Nanobody variants against a Rhizobium DUF6894 protein

The target was a DUF6894 domain-containing protein from Rhizobium sp. Root1203, possibly a single domain of it.

Target sequence: MSKLVNSAFIGSARVQTMARYFFHITSENCFNEDTDGFDLVAVDGTYSEVFAAARTMVAKLILFEEPIDGLSFEVTDQWGKLVATIPFHSVAQSAG

The site combined a helical face bearing T56, M57, K60, L61 and F64 with the strand residues F23, I25, N32 and F38 and neighbouring acidic loops. The starting binder, a 112-residue nanobody, met it through all three complementarity-determining regions (CDRs).

Starting sequence: EVQLVESGGGLVQAGGSLRLSCVASGIWRVHPGYAWYRQPPGNERDWVATIIHLLMGMADSVKGRFTVSRDNAKNTLYLQMNSLEPEDTATYYCWDDEGTIWGQGTLVTVSS

The predicted pose of the binder on its target:
């Protein structure tokens, strides 16, 4: 007698999961490790929420007149795999 | 909508310490940053401190005496206030730019 497999995967048009990403901050002379991480919606292959979080953080820095020059995120997943390198200036242009 | 609730205020003598808490509630995404503001009696709100991810800033008037921190597991922002002075008397608020409503704040009174 076999058990039925959970049909949620079969009956759903989209499955959204949460994944934890670590947004380390790097500069020419420094590496500042993110030990807490951010839980973000994971959608296949896009990392769109990673870039959205980076954009939000940089926009807030600009709002509070904090310097962003020379800074980048090195974003890793929970296994330490580098998933993106995001210079702050690359996401600052939408903040104007 | 994120709702932020401040607590930990009270009456303290000059030179004393308090730790304020700001708890995020409601339906919200992970927020990378928060700010503390204060409103002295009869005055406008003044910026006190900001923490955005691993980066933080402080008003010169509190630098060296106040520290800001966060605990993401508890959705809580903290303001540790040491060496309090009567001029620190104010209602303290936390705020983020996704929340459009200021809460009631938490009153800190520093007596001489």
């Amino acid at each position: 007698m076999s058990k039925l497999v959970n049909s949620a995967f079969i009956g759903s048009a989209r499955v959204q999961t949460m994944a934890r990403y670590f947004f380390h901050i790097t500069s020419e002379n420094c590496f500042n490790e993110d030990t807490d991480g951010f839980d973000l919606v994971a959608v296949d292959g896009t990392y769109s929420e990673v870039f959205a979080a980076a954009r939000t953080m940089v926009a807030k820095l600009i709002l509070f007149e904090e310097p962003i020059d020379g800074l980048s995120f090195e974003v890793t997943d929970q296994w330490g795999k580098l998933v993106a390198t995001i210079p702050f200036h690359s996401v600052a242009q939408s903040a104007g | 909508e994120v709702q932020l609730v401040e607590s930990g205020g009270g009456l303290v003598q000059a030179g004393g310490s308090l730790r304020l808490s700001c708890v995020a509630s409601g339906i919200w995404r992970v927020h990378p940053g928060y700010a503390w503001y204060r409103q002295p009696p009869g005055n406008e709100r003044d910026w006190v401190a900001t923490i955005i991810h691993l980066l933080m800033g402080m008003a010169d008037s509190v630098k060296g005496r106040f520290t800001v921190s966060r605990d993401n597991a508890k959705n809580t922002l903290y303001l540790q206030m040491n060496s309090l002075e009567p001029e620190d008397t104010a209602t303290y608020y936390c705020w983020d730019d996704e929340g459009t409503i200021w809460g009631q704040g938490t009153l800190v009174t520093v007596s001489s």

Numbering is sequential along each chain, rather than by an antibody scheme. All structures and changes in binding were computed, not measured. Each candidate was compared with its parent, the best design up to that point.

Candidate 1. G33R replaced a CDR1 glycine whose backbone hydrogen-bonded to target K60. The candidate was expected to be a much weaker binder and had no reliable pose. Placing a positive side chain beside that lysine may have been unfavourable.

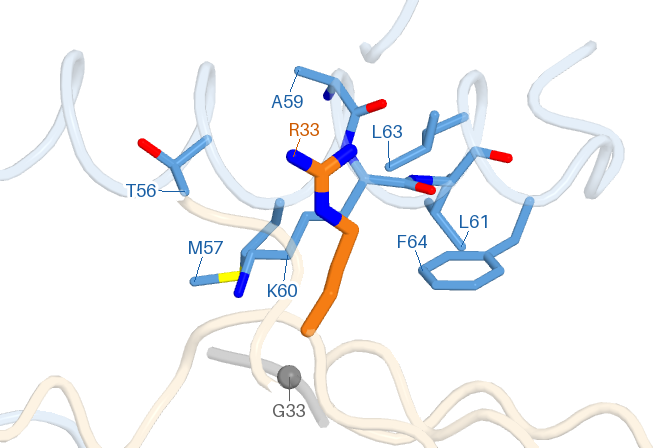
G33R laid onto the parent's pose near target K60 and F64, with the old side chain in gray, the new in orange and target residues in blue. Dashes in these pictures mark polar contacts in a single prediction; the description keeps to bonds found in a majority of the models.

Candidate 2. V30R altered a CDR1 valine that rested against target F38 and D39. Predicted binding was essentially unchanged, and the parent stayed. The arginine kept both contacts and added a hydrogen bond to the target D39 backbone, with no evident benefit.

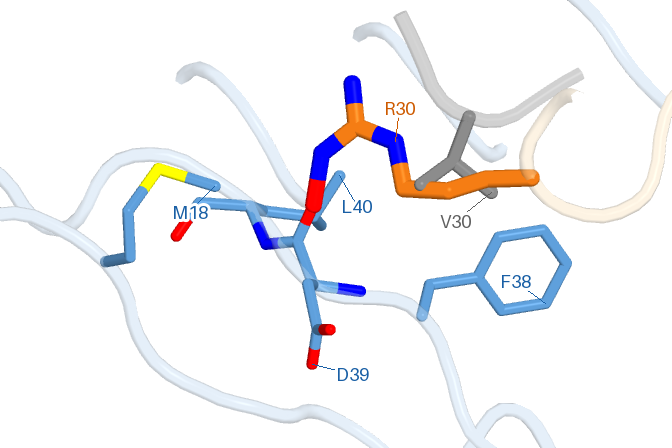
V30R beside target F38, D39 and L40.

Candidate 3. G33N was combined with L54V and G57D in CDR2. Binder G33 had bonded to target K60, L54 had lain against target I25, N32 and D34, and G57 had grazed target E66. A far weaker binder was expected, and no dependable complex emerged. Valine may have been too short, or aspartate repelled by target E66, but the effects could not be separated.

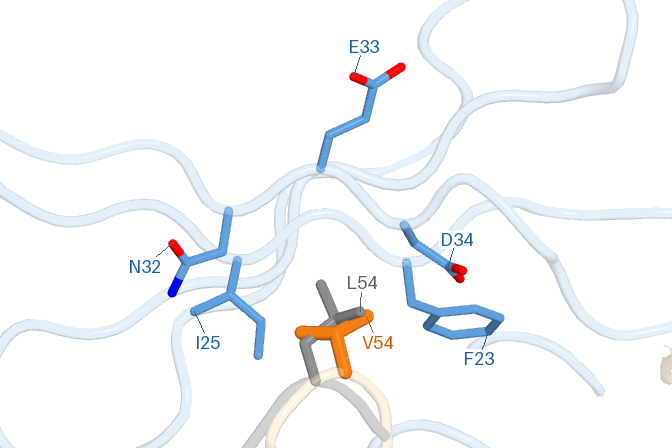
L54V with target I25, N32 and D34.

Candidate 4. H53R and G57H both fell in CDR2. The histidine had hydrogen-bonded to the target F23 backbone while nestling among target F23, I25, D34, F38 and M57; the glycine had only brushed target E66. This pair was expected to bind much more weakly, and its placement was uncertain. A long, charged arginine plausibly fitted that largely hydrophobic pocket poorly.

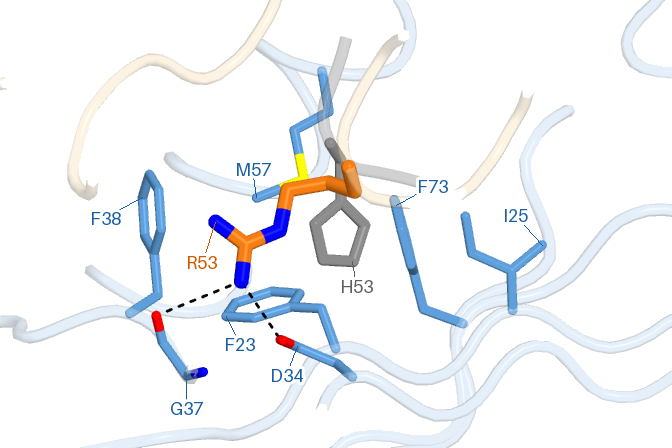
H53R among target F23, I25, D34, F38 and M57.

Candidate 5. L55Y exchanged a CDR2 leucine that contacted target I25 and L61. The result was expected to be a much stronger binder and became the parent. Tyrosine retained both contacts and reached target E66, while binder V30, H31 and Y34 gained contacts with target A53, M57 and K60, respectively. The larger ring probably covered more of the hydrophobic patch while presenting a polar tip at its acidic edge.

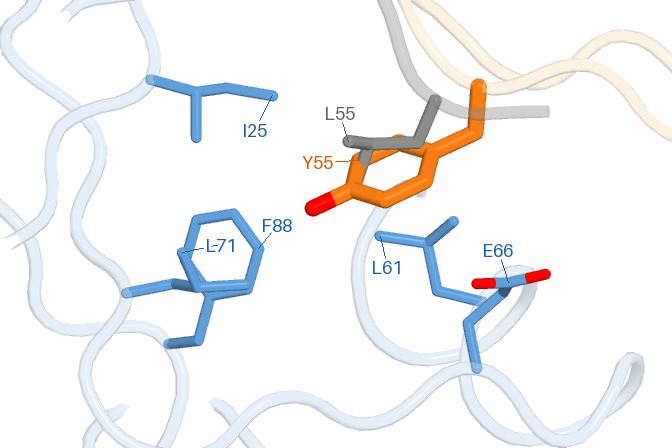
L55Y with target I25, L61 and E66.

Candidate 6. R29I in CDR1 accompanied I52S and H53R. Binder R29 had no persistent contact in this parent, I52 lay on target K60, L61 and F64, and H53 occupied the pocket by target F23. The candidate was expected to be a far weaker binder, with no trustworthy pose. Serine would remove hydrophobic cover from the helix, and arginine may again have disturbed the pocket.

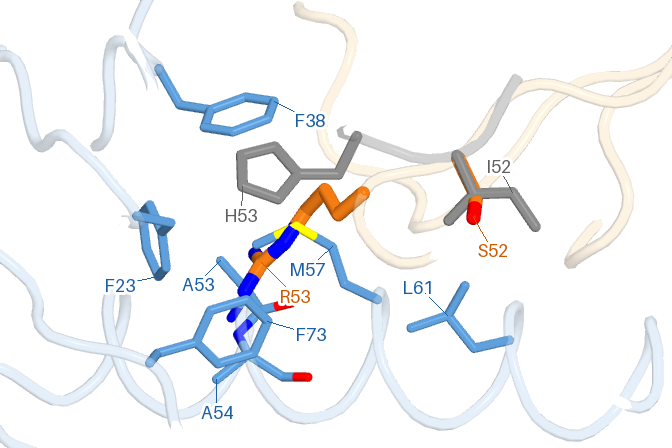
H53R and I52S laid onto the parent's pose near target F23, F38, M57 and L61.

Candidate 7. I52M and Y55H were joined by D97E in CDR3. The isoleucine had touched target K60, L61 and F64, the tyrosine target I25, L61 and E66, and the aspartate target L63. Much weaker binding was predicted, and the binder could not be placed reliably. The smaller, more polar ring at position 55 was one possible cause among the three.

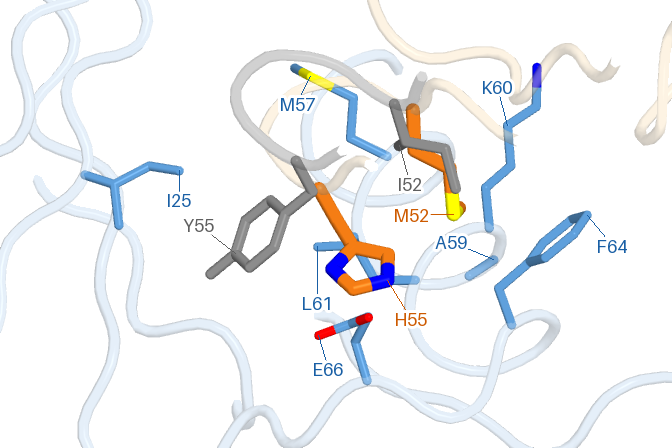
Y55H and I52M laid onto the parent's pose near target I25, K60, L61 and E66.

Candidate 8. V30R, G33L and I52L were made together. Binder V30 had contacted target F38, A53 and M57, G33 had no consistent partner, and I52 sat on target K60, L61 and F64. Expected to be a stronger binder, this candidate became the parent. Binder L33 now covered target K60 and F64, L52 lay along target M57, K60 and L61, and R30 made only glancing contacts. Binder T50 gained a hydrogen bond to target E66, while Y34 lost its helix contacts. The leucines may have covered the helix better, although no single change could be credited.

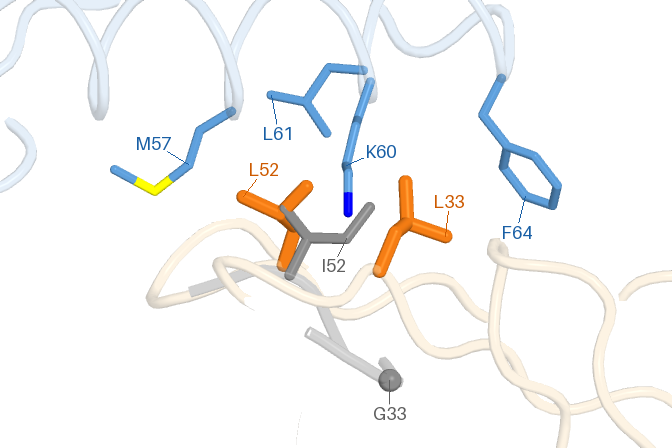
I52L and G33L against target M57, K60, L61 and F64.

Candidate 9. P32N replaced a CDR1 proline that only skimmed target K60. The candidate was expected to bind about as well as the parent, which was retained. Asparagine made the same marginal contact. Binder R30 gained target D36 and F38 as H31 lost target F38 and A53, apparently an even exchange.

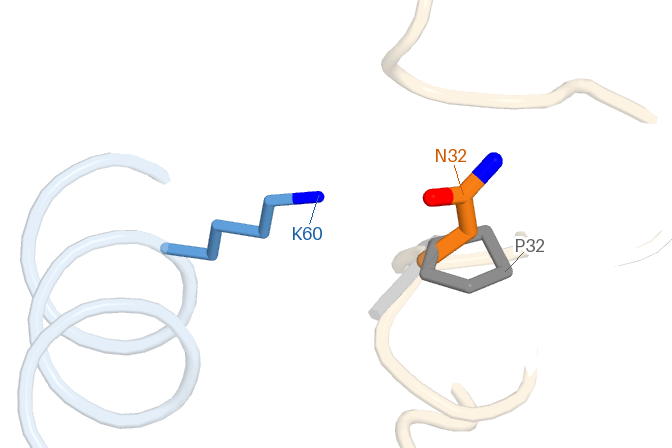
P32N beside target K60.

Candidate 10. G57L added a side chain where glycine had scarcely reached target E66. A weaker binder was expected. The leucine met target F64 and E66, but the pose shifted: binder P32 gained target F38 and M57, while H31 lost target F38, A53 and T56. The added bulk may have displaced the binder from a better fit.

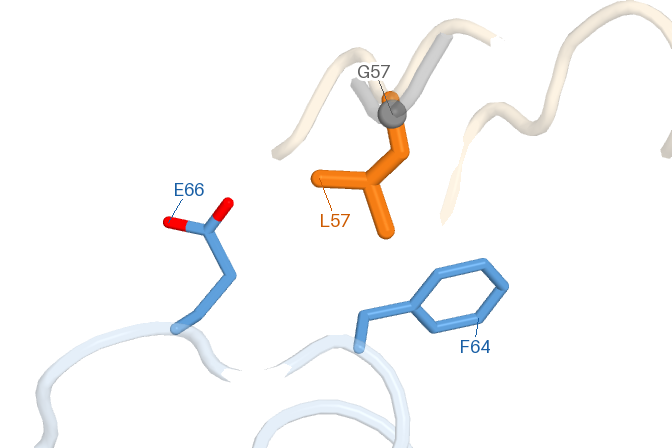
G57L near target F64 and E66, with the parent laid onto the new pose.

Candidate 11. L52F and Y55F were combined with E98L in CDR3. Binder L52 had contacted target M57, K60 and L61, and E98 had formed a salt bridge with target K60. Binder Y55 had rested on target L61, E66 and L71, hydrogen-bonding to E66 and the P67 backbone. The combination was expected to be a much weaker binder. Binder F52 kept the same partners and F55 touched target I25, L61 and F88, but the tyrosine's hydrogen bonds, the E98 salt bridge and the bond from binder T50 to target E66 disappeared. Hydrophobic contact apparently could not replace these polar links.

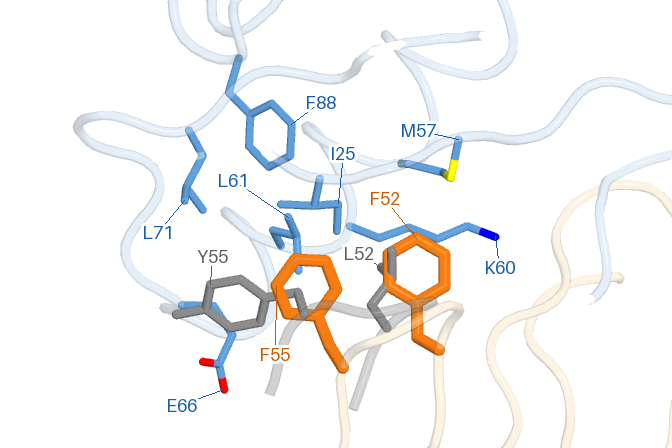
Y55F and L52F with target I25, M57, K60, L61, E66 and F88.

Candidate 12. L33P, L54S and Y55R altered the residues lying on target K60 and F64, on target I25, N32 and D34, and on target L61, E66 and L71, respectively. The prediction was for far weaker binding, without a credible pose. Hydrophobic contact was probably reduced at all three places, and proline may also have constrained CDR1.

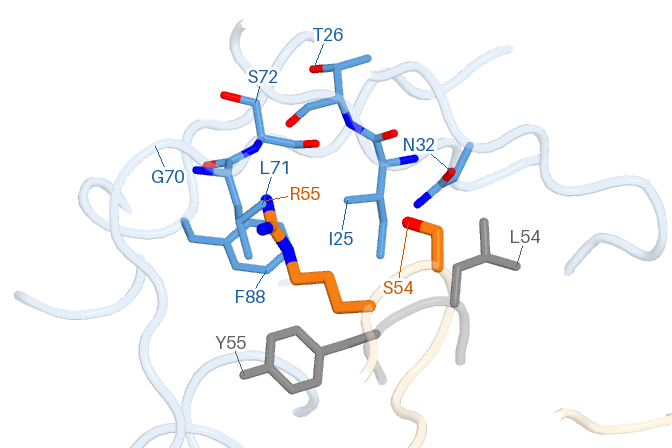
Y55R and L54S laid onto the parent's pose near target I25, N32 and L71.

Candidate 13. L54D alone replaced the leucine against target I25, N32 and D34. It was expected to be a much weaker binder, and no convincing complex was obtained. Aspartate resembles leucine in shape, but it would bring a negative charge beside target D34 and offer little to target I25, which likely explained the loss.

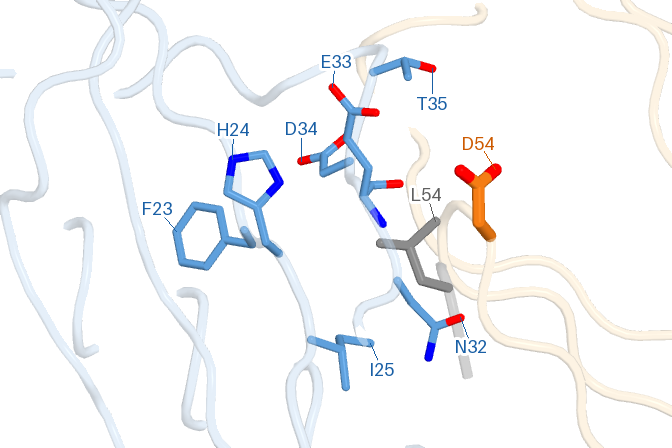
L54D near target I25, N32, E33 and D34.

Candidate 14. L33V and L54W changed the leucine on target K60 and F64 and the one on target I25, N32 and D34. A far weaker binder was expected, with its position unresolved. Both replacements were hydrophobic, suggesting that shape also mattered: valine may have fallen short, or tryptophan been too large.

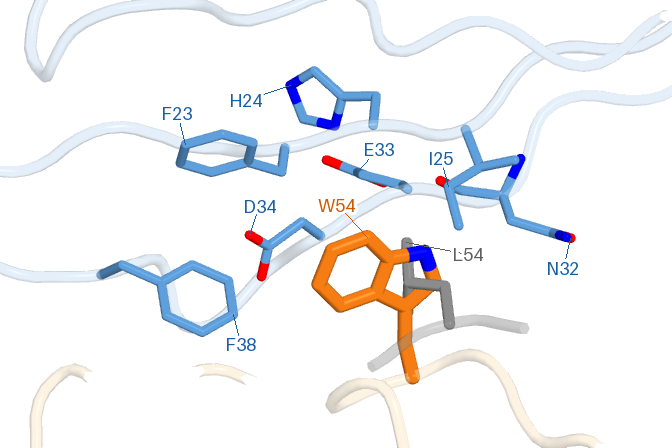
L54W near target F23, I25, N32 and D34.

Candidate 15. P32R and H53D replaced the proline that grazed target K60 and the histidine bonded to the target F23 backbone. This candidate was expected to bind much more weakly and had no reliable pose. Each change put like charges together, arginine near target K60 and aspartate near target D34, and the pocket lost its ring; any of these could have contributed.

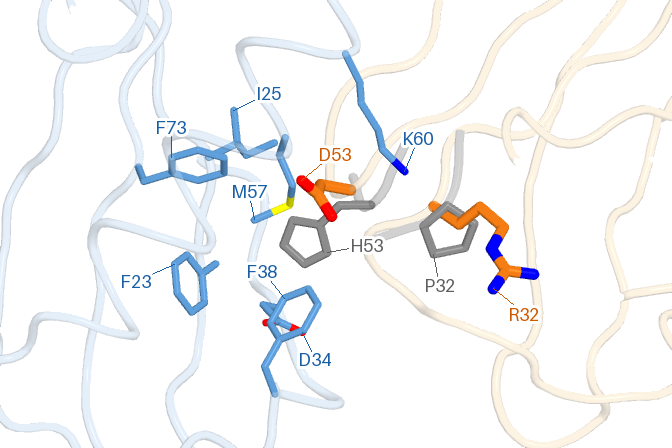
H53D and P32R laid onto the parent's pose near target F23, D34, F38 and K60.

Candidate 16. L33T, L54F and Y55H were introduced together. The leucines had covered target K60 and F64 and target I25, N32 and D34, while the tyrosine had bonded to target E66 and P67. Binding was expected to be far weaker, and the modelled placement was doubtful. Threonine and histidine may have lacked reach, and phenylalanine may have crowded the strands.

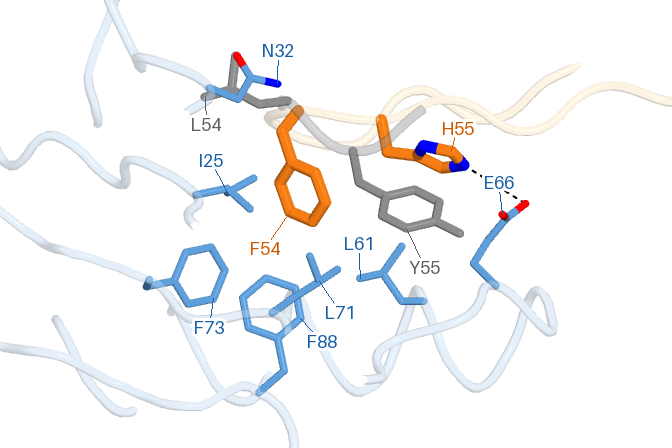
L54F and Y55H with target I25, N32, L61 and E66.

Candidate 17. P32N and G57S replaced residues in marginal contact with target K60 and E66, respectively. The pair was expected to give a stronger binder and was carried forward. Binder N32 hydrogen-bonded to target K60, and S57 to target E66. Binder R30 also bonded to the target G37 backbone, though H31 and A35 lost some contacts. Since P32N alone had made no difference, the gain probably came from serine or from the pairing. Serine seemed small enough to engage the glutamate without the displacement seen with leucine.

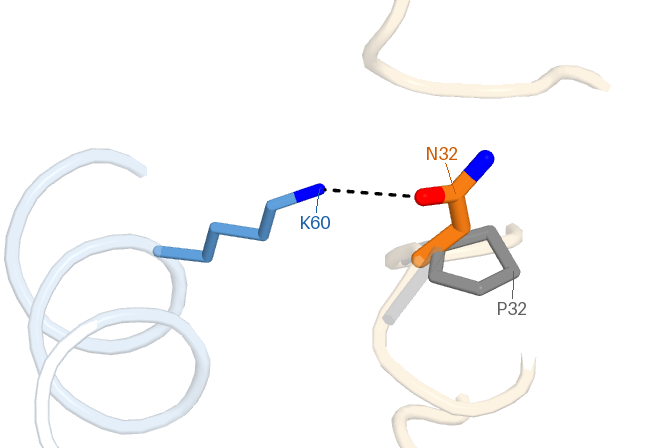
P32N next to target K60.

Candidate 18. L54S, Y55R and D97L removed the leucine on target I25, N32 and D34, the tyrosine bonded to target E66 and P67, and an aspartate that touched target F64 and formed a salt bridge with K60. A much weaker binder was expected, and no dependable pose was found. Losing hydrophobic contact and a charge pair together was the likely cause, though their shares were unknown.

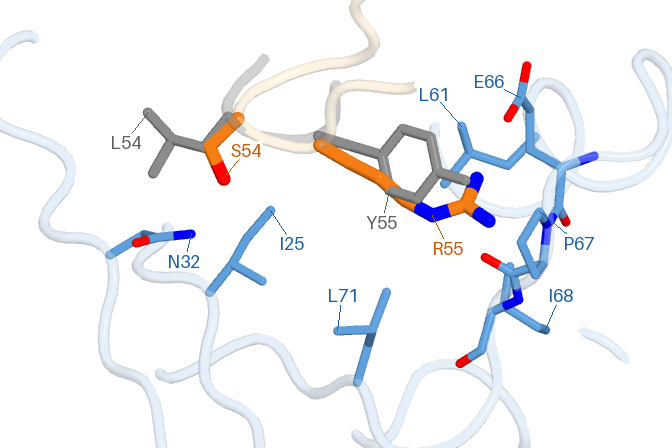
Y55R and L54S laid onto the parent's pose near target I25, N32, L61 and E66.

Candidate 17 was the best design overall, carrying V30R, P32N, G33L, I52L, L55Y and G57S. It had a confidently modelled interface and was expected to be a much stronger binder than the starting nanobody.

Final sequence: EVQLVESGGGLVQAGGSLRLSCVASGIWRRHNLYAWYRQPPGNERDWVATILHLYMSMADSVKGRFTVSRDNAKNTLYLQMNSLEPEDTATYYCWDDEGTIWGQGTLVTVSS

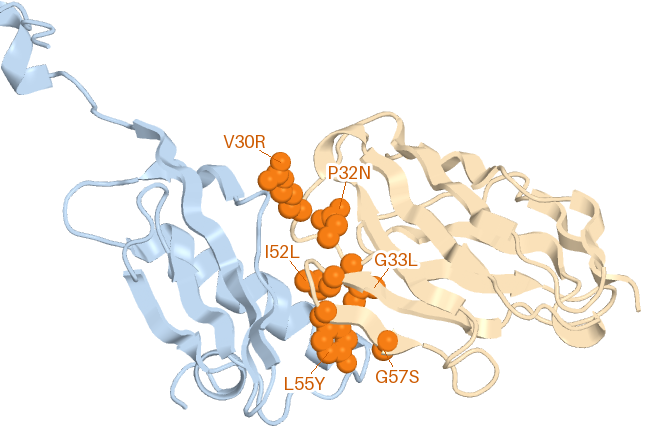
The final complex, with the target in pale blue, the binder in pale orange and side chains that differ from the start as orange spheres.

The predictions favoured a closely fitted hydrophobic centre in CDR2, bordered by polar contacts. Binder H53 filled the pocket by target F23, and L54 covered target I25; every candidate altering either fared far worse, although only L54D was tested alone. Tyrosine at binder position 55 gave the clearest single gain, ultimately resting on target L61 and L71 and hydrogen-bonding to target E66 and P67. Leucines at binder positions 33 and 52 suited the helix from target M57 to F64.

Around that centre, the preferred design offered target E66 small hydroxyl side chains, binder T50 and S57, and met target K60 with binder N32 and the acidic D97 and E98. Binder positions 30 and 32 tolerated some variation. The predictions argued against arginine at binder position 33, aspartate at 54 and a bulky residue such as leucine at 57 and, less directly, against charged replacements for H53 or trading the polar links to target K60 and E66 for hydrophobic contact.